The target was a transposase IS200-like domain-containing protein from Sporomusaceae.

Target sequence: MKIPYIKHNHSICLLVYHFVTVTKRRKPEFEGIDLKLFKAAIANYPITIHVGEIMPDHIHLLIQAPAIFSPAYLAKLIKGCSSRAIGKDQKENWHGFSTGYFISTTGGTAVDAVKAYIENQKHED

Starting minibinder sequence: MREVRYPDYVVRFERVGGRYVGRLFRSSDEPTPENPLEVVEIEVDDEDFDRNIDVYAEGIVRMAR

Modelled complex:
Amino acid sequence: MKIPYIKHNHSICLLVYHFVTVTKRRKPEFEGIDLKLFKAAIANYPITIHVGEIMPDHIHLLIQAPAIFSPAYLAKLIKGCSSRAIGKDQKENWHGFSTGYFISTTGGTAVDAVKAYIENQKHED
Amino acid sequence: MREVRYPDYVVRFERVGGRYVGRLFRSSDEPTPENPLEVVEIEVDDEDFDRNIDVYAEGIVRMAR
């Protein structure tokens, strides 16, 4: 699967994050919830969930978003929209997310390749 | 310092100010501050961290696998 770049005025971005968040007090309240619920919850935003893995008490999401969305804003947005959608579906059986989350870009393992590319650009100038 | 070990990786967490810094190492390497494979900052309070350290470590390890 190839993730497309996002074009925005004077920029072209490929910003992909691994996002992880946890249910409040590790309650197993994701049981029976499908990834489609999370995708629908954020459908009005220019955010794409490419892949997701749902455990009973936490989720892993591969997300793509525009550069104007900070990682902290993405986390707040995804948790907020998802919490509302889950609450509508599960009613009193949903107690929310824990306050914490993990978010990181996915580019760390390619650092040596990027260094080599940058060095090549110097010789072409 | 807190540590979570996997067969292939080790994740070490250190509290720095009001945040946690996670460092990823290969389990075959001698971990030093100068040679982590990844460095990740996690913005969580102590209660959340203590409860969910396994989830955060898993997130870091999955970046490498």

All structures and changes in binding described here came from computation, not measurement.

## Step 1: D54S

With D54S, predicted binding stayed about the same. Asp54, on the binder's helix, had formed a salt bridge with the target's Arg26, and serine offered a hydrogen bond instead. A charge here seemed dispensable. The starting design remained our reference, the best so far and the base for the next substitution.

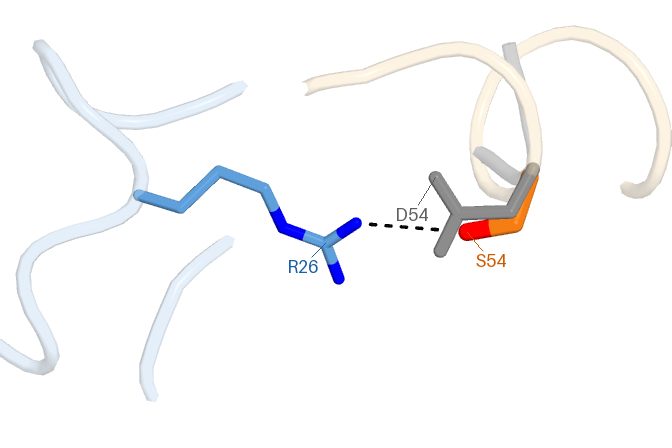
D54S beside target Arg26, with the old side chain gray, the new one orange and the target blue. These views use one predicted model apiece and draw its polar contacts as dashes; the text counts only contacts that most of the models share.

## Step 2: D48E/Y56D

The helix pair D48E/Y56D weakened predicted binding, and the binder could not be placed reliably. Its Asp48 had hydrogen-bonded to the target's Ser98–Gly100 loop, while its Tyr56 lay against target Tyr101 and Phe102. Trading that aromatic ring for a charge was plausibly costly, but this step could not separate the substitutions. Neither was kept.

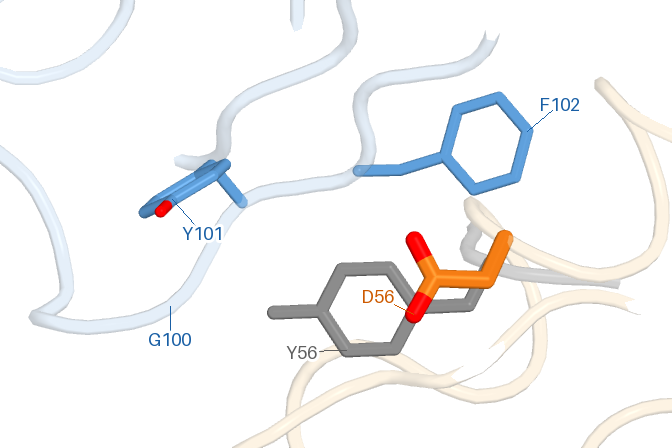
Y56D, overlaid on the earlier design's pose, with target Gly100, Tyr101 and Phe102.

## Step 3: E43D

E43D left the modelled interaction essentially unchanged. Glu43, on the binder's fourth strand, had only grazed the target's Tyr101, and the shorter aspartate made no lasting contact. There was apparently little to lose, and the reference stood.

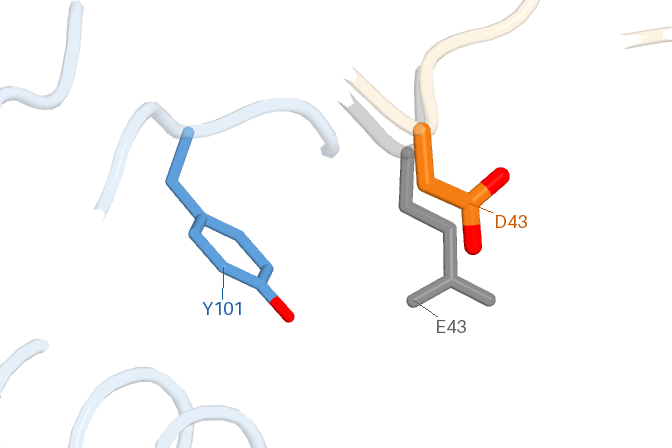
E43D near target Tyr101.

## Step 4: E43V

The modelled interface improved greatly with E43V. Where glutamate had hardly engaged, valine rested against the target's Tyr101 and formed a backbone-to-backbone hydrogen bond with it. Binder Val40 also gained contact with target Ser104, and binder Met63 with target His18. Valine's branched side chain favors an extended backbone, which probably helped the binder's strand pair with the target's. This became the reference.

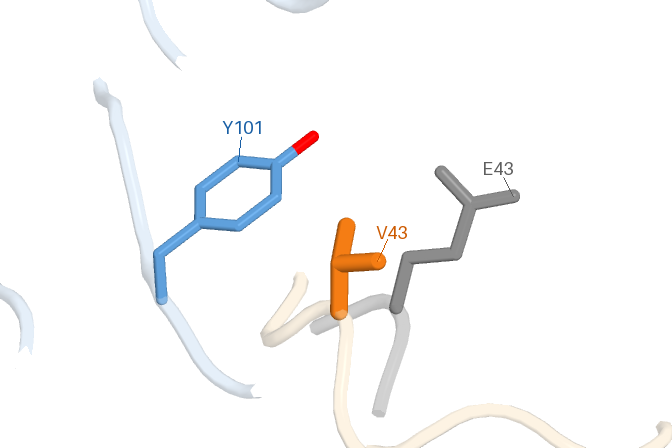
E43V beside target Tyr101.

## Step 5: D48E

On its own, D48E made no appreciable difference to predicted binding. The binder's Asp48 had hydrogen-bonded to the side chain and backbone of target Thr99, whereas glutamate reached target Ser98, Thr99 and the Gly100 backbone. Binder Asn52 meanwhile lost its packing against target Arg26, perhaps offsetting any gain. Aspartate stayed.

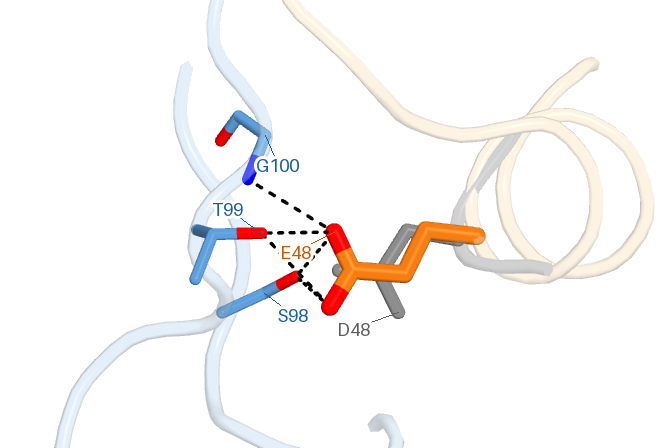
D48E with target Ser98, Thr99 and Gly100.

## Step 6: R62Q

R62Q was expected to reduce affinity sharply. Arg62, on the binder's helix, had formed a salt bridge with the target's Glu53 and leaned on its His60. Glutamine packed and hydrogen-bonded with target His18 and His60, but those neutral contacts apparently could not replace the charge pair. The reference held.

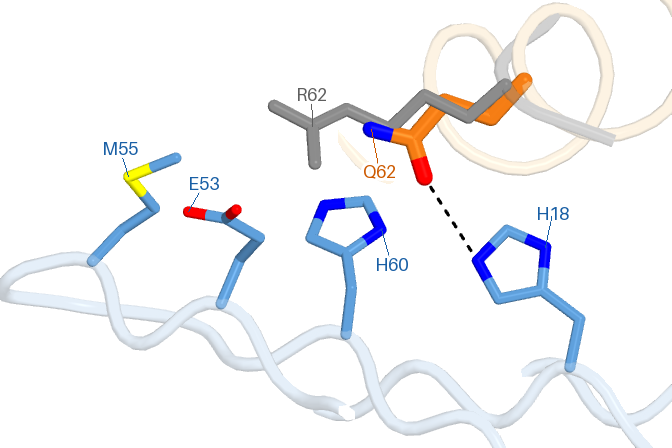
R62Q among target His18, Glu53, Met55 and His60.

## Step 7: D45F

The modelled interface deteriorated with D45F. In this binder loop, aspartate had only skimmed the target's Thr99, and phenylalanine did little more with Thr99 and Gly100. Despite some new contacts nearby, binder Val40 and Val44 lost their packing against target Ser104 and Gly100, respectively. The ring seemed to unsettle its neighbors without finding a pocket, and it was dropped.

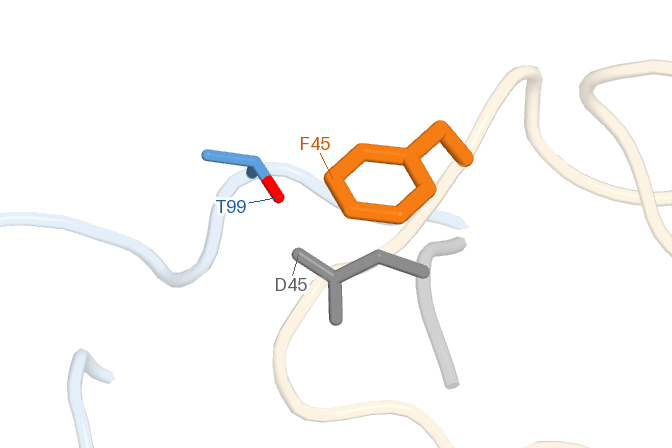
D45F near target Thr99.

## Step 8: R62K

Predicted binding was stronger with R62K. Lysine preserved the salt bridge to the target's Glu53 while giving up arginine's contact with target His60. Together with the glutamine result, this suggested that positive charge mattered more than touching the histidines, although the contacts did not explain why lysine beat arginine. The reference now carried E43V/R62K.

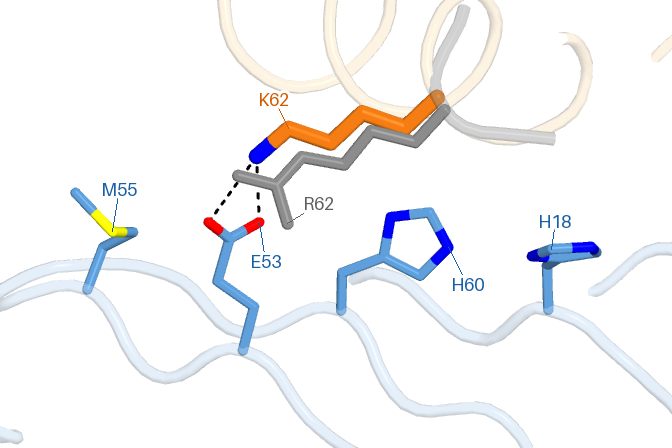
R62K among target His18, Glu53, Met55 and His60.

## Step 9: E38Q

The E38Q variant was expected to be a much weaker binder. Glu38, on the binder's fourth strand, had lain against target Gly107 and hydrogen-bonded to the Gly108 backbone. Glutamine merely brushed target Gly108 and Thr109, and binder Ile42 lost contact with target Phe102. A carboxylate accepts backbone hydrogen bonds well and may have pinned this end of the strand. Glutamate stayed.

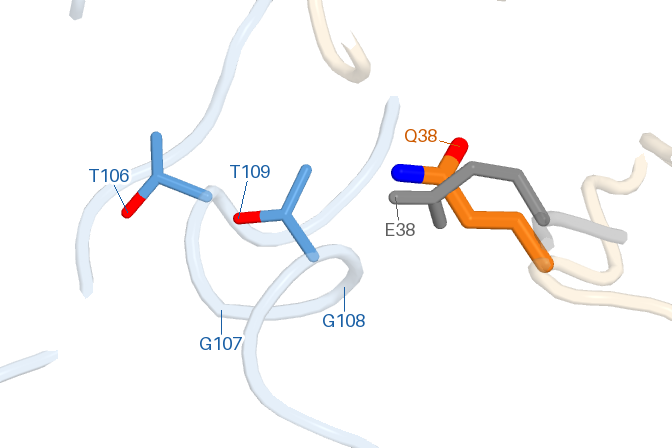
E38Q with target Thr106, Gly107, Gly108 and Thr109.

## Step 10: V43F/D48E

With V43F/D48E, the modelled interaction got far weaker. Binder Phe43 retained valine's contacts with target Tyr101, and binder Glu48 hydrogen-bonded to the target's Ser98–Gly100 loop, which aspartate scarcely reached in this reference. Elsewhere, however, binder Glu38, Asn52 and Tyr56 lost contacts with target Gly108, Arg26 and Val22, respectively. The bulky ring may have shifted the binder, but V43F was never tested alone. The pair was discarded.

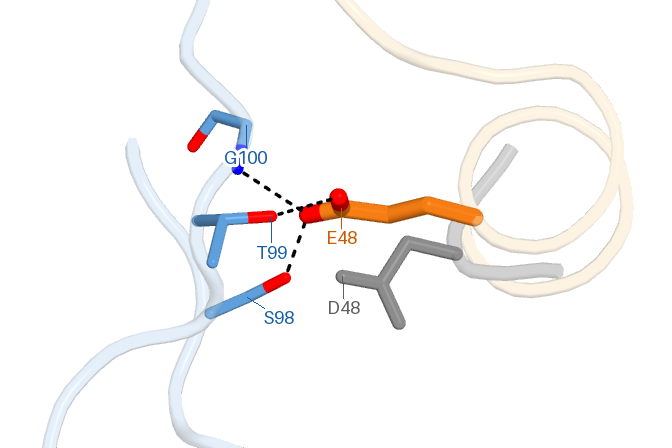
D48E, from V43F/D48E, with target Ser98, Thr99 and Gly100.

## Step 11: V55A

V55A made predicted binding much weaker. From the binder's helix, Val55 had touched both Val22 and His58 of the target, while alanine reached only the histidine. Binder Asn52 also lost its hydrogen bond to target Arg26. The smaller side chain probably left a gap in the hydrophobic packing, and valine was retained.

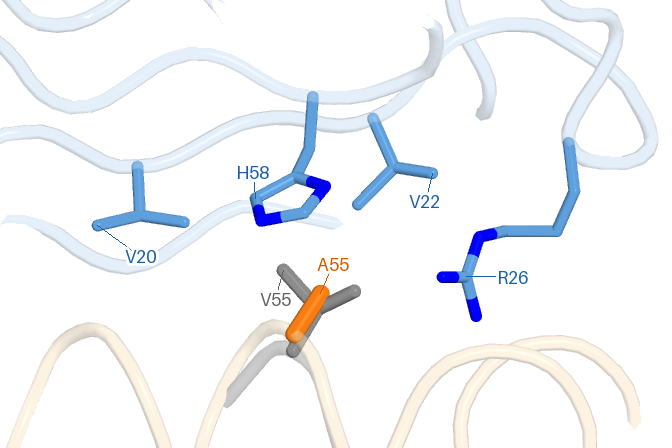
V55A with target Val20, Val22, Arg26 and His58.

## Step 12: E38D

The modelled interface deteriorated markedly with E38D. Aspartate kept the charge but lost glutamate's contact with target Gly107 and its hydrogen bond to the Gly108 backbone. Binder Ile42 again came away from target Phe102. Given the glutamine result, this position seemed to need both length and charge. The reference was unchanged.

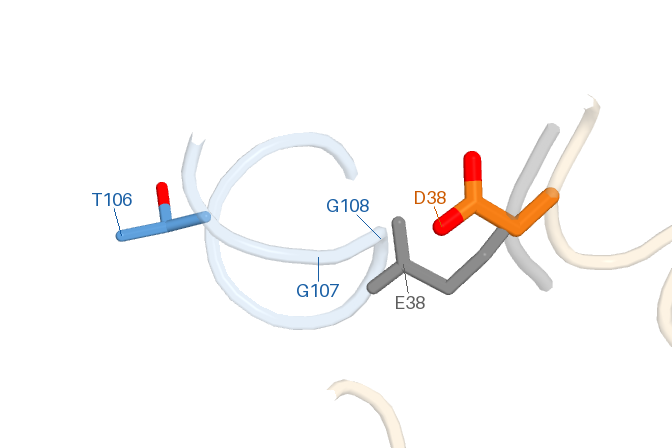
E38D with target Thr106, Gly107 and Gly108.

## Step 13: V55E

V55E was expected to reduce affinity severely, and no dependable bound arrangement emerged. The binder's valine had nestled against target Val22 and His58. Burying a carboxylate there would likely be costly, though there were no trustworthy new contacts to confirm this. Valine stayed again.

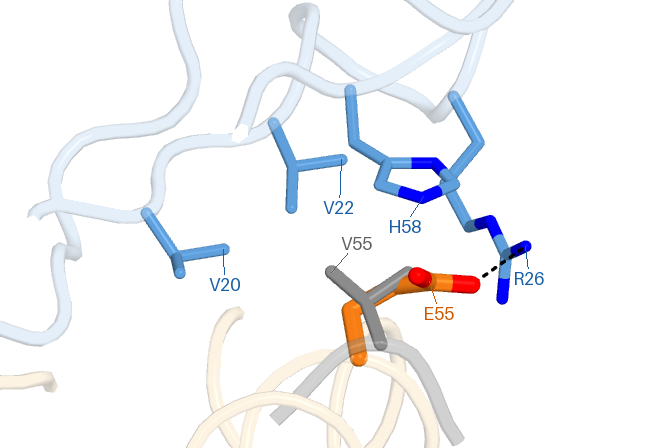
V55E with target Val20, Val22, Arg26 and His58.

## Step 14: N52D

The modelled interaction got weaker with N52D. Asn52, on the binder's helix, had touched target Val22 and Arg26 and hydrogen-bonded to the arginine. Aspartate kept only the Val22 contact, and binder Val40, Val44 and Tyr56 each lost some packing, though other contacts appeared. Simply placing an acid near an arginine had not produced a salt bridge, and the reference stood.

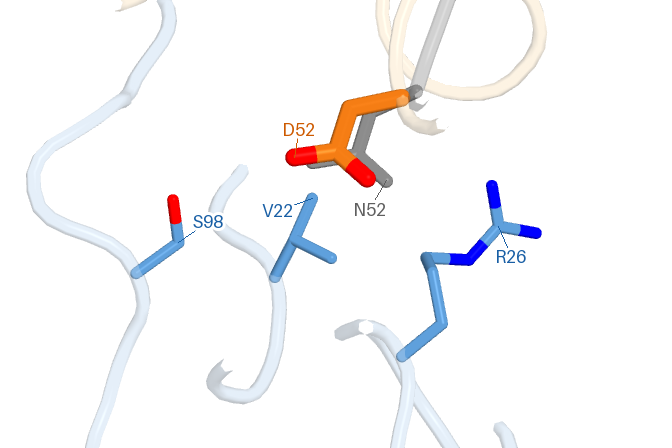
N52D with target Val22, Arg26 and Ser98.

## Step 15: D48E/N52D

Together, D48E/N52D was expected to enhance affinity. Binder Glu48 replaced aspartate's glancing contacts with hydrogen bonds to target Ser98, Thr99 and the loop's backbone. Binder Asp52 kept asparagine's packing against target Val22 and Arg26 and turned its hydrogen bond into a salt bridge. Binder Tyr56 also gained a hydrogen bond to the target's Gly100 backbone and contact with its Phe102.

N52D alone had hurt this same reference, and D48E alone had been neutral on an earlier one. The two therefore appeared to cooperate, perhaps because glutamate's hold on the loop positioned the aspartate to meet the arginine. Both entered the reference.

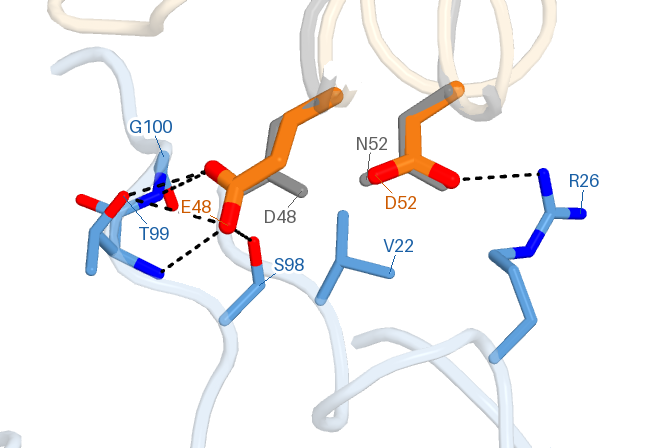
D48E/N52D with target Val22, Arg26, Ser98, Thr99 and Gly100.

## Step 16: Y56Q

Predicted binding was far weaker with Y56Q, and the binder's placement became uncertain. Its Tyr56 had contacted target Val20, Val22, Tyr101 and Phe102 while hydrogen-bonding to the backbone of Gly100 and Tyr101. Glutamine can form hydrogen bonds but presumably could not replace the ring's broad surface. Tyrosine was kept.

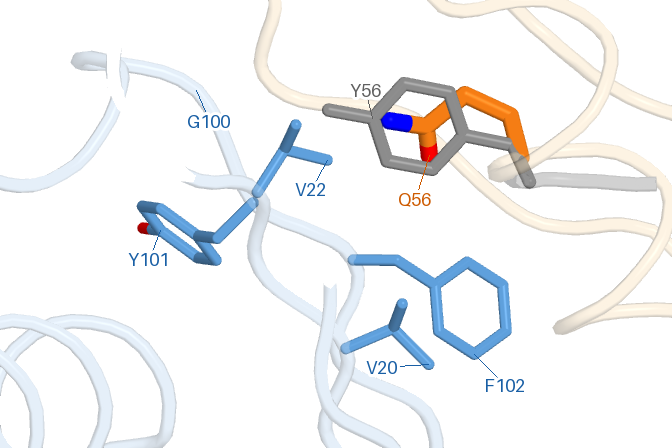
Y56Q with target Val20, Val22, Gly100, Tyr101 and Phe102.

## The final design

The best design overall carried E43V/D48E/N52D/R62K. Its interface was modelled with confidence, and it was expected to be a much stronger binder than the starting design.

Final sequence: MREVRYPDYVVRFERVGGRYVGRLFRSSDEPTPENPLEVVEIVVDDEEFDRDIDVYAEGIVKMAR

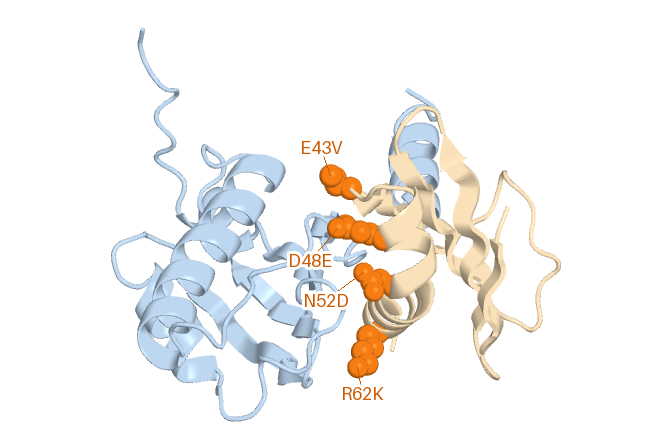
The final complex, with the target pale blue, the binder pale orange and the substituted side chains as orange spheres.

Along the binder's fourth strand, the predictions favored valine at 43, paired with target Tyr101, and hydrophobic residues at 40 and 42 against target Phe102. Glutamate was preferred at 38, although its contacts were not prominent in the final model.

On the binder's helix, they favored valine at 55 and tyrosine at 56 over the patch around target Val22, and a positive charge at 62, preferably lysine, facing target Glu53. Glutamate at 48 and aspartate at 52 were favored as a pair, engaging the target's Ser98–Gly100 loop and Arg26, while position 54 tolerated serine.

The predictions argued against shrinking or charging binder position 55, replacing the ring at 56 with a smaller polar group, neutralizing 62, and shortening or neutralizing 38. They also disfavored aspartate at 52 without its partner, and phenylalanine at 45 or, less certainly, at 43.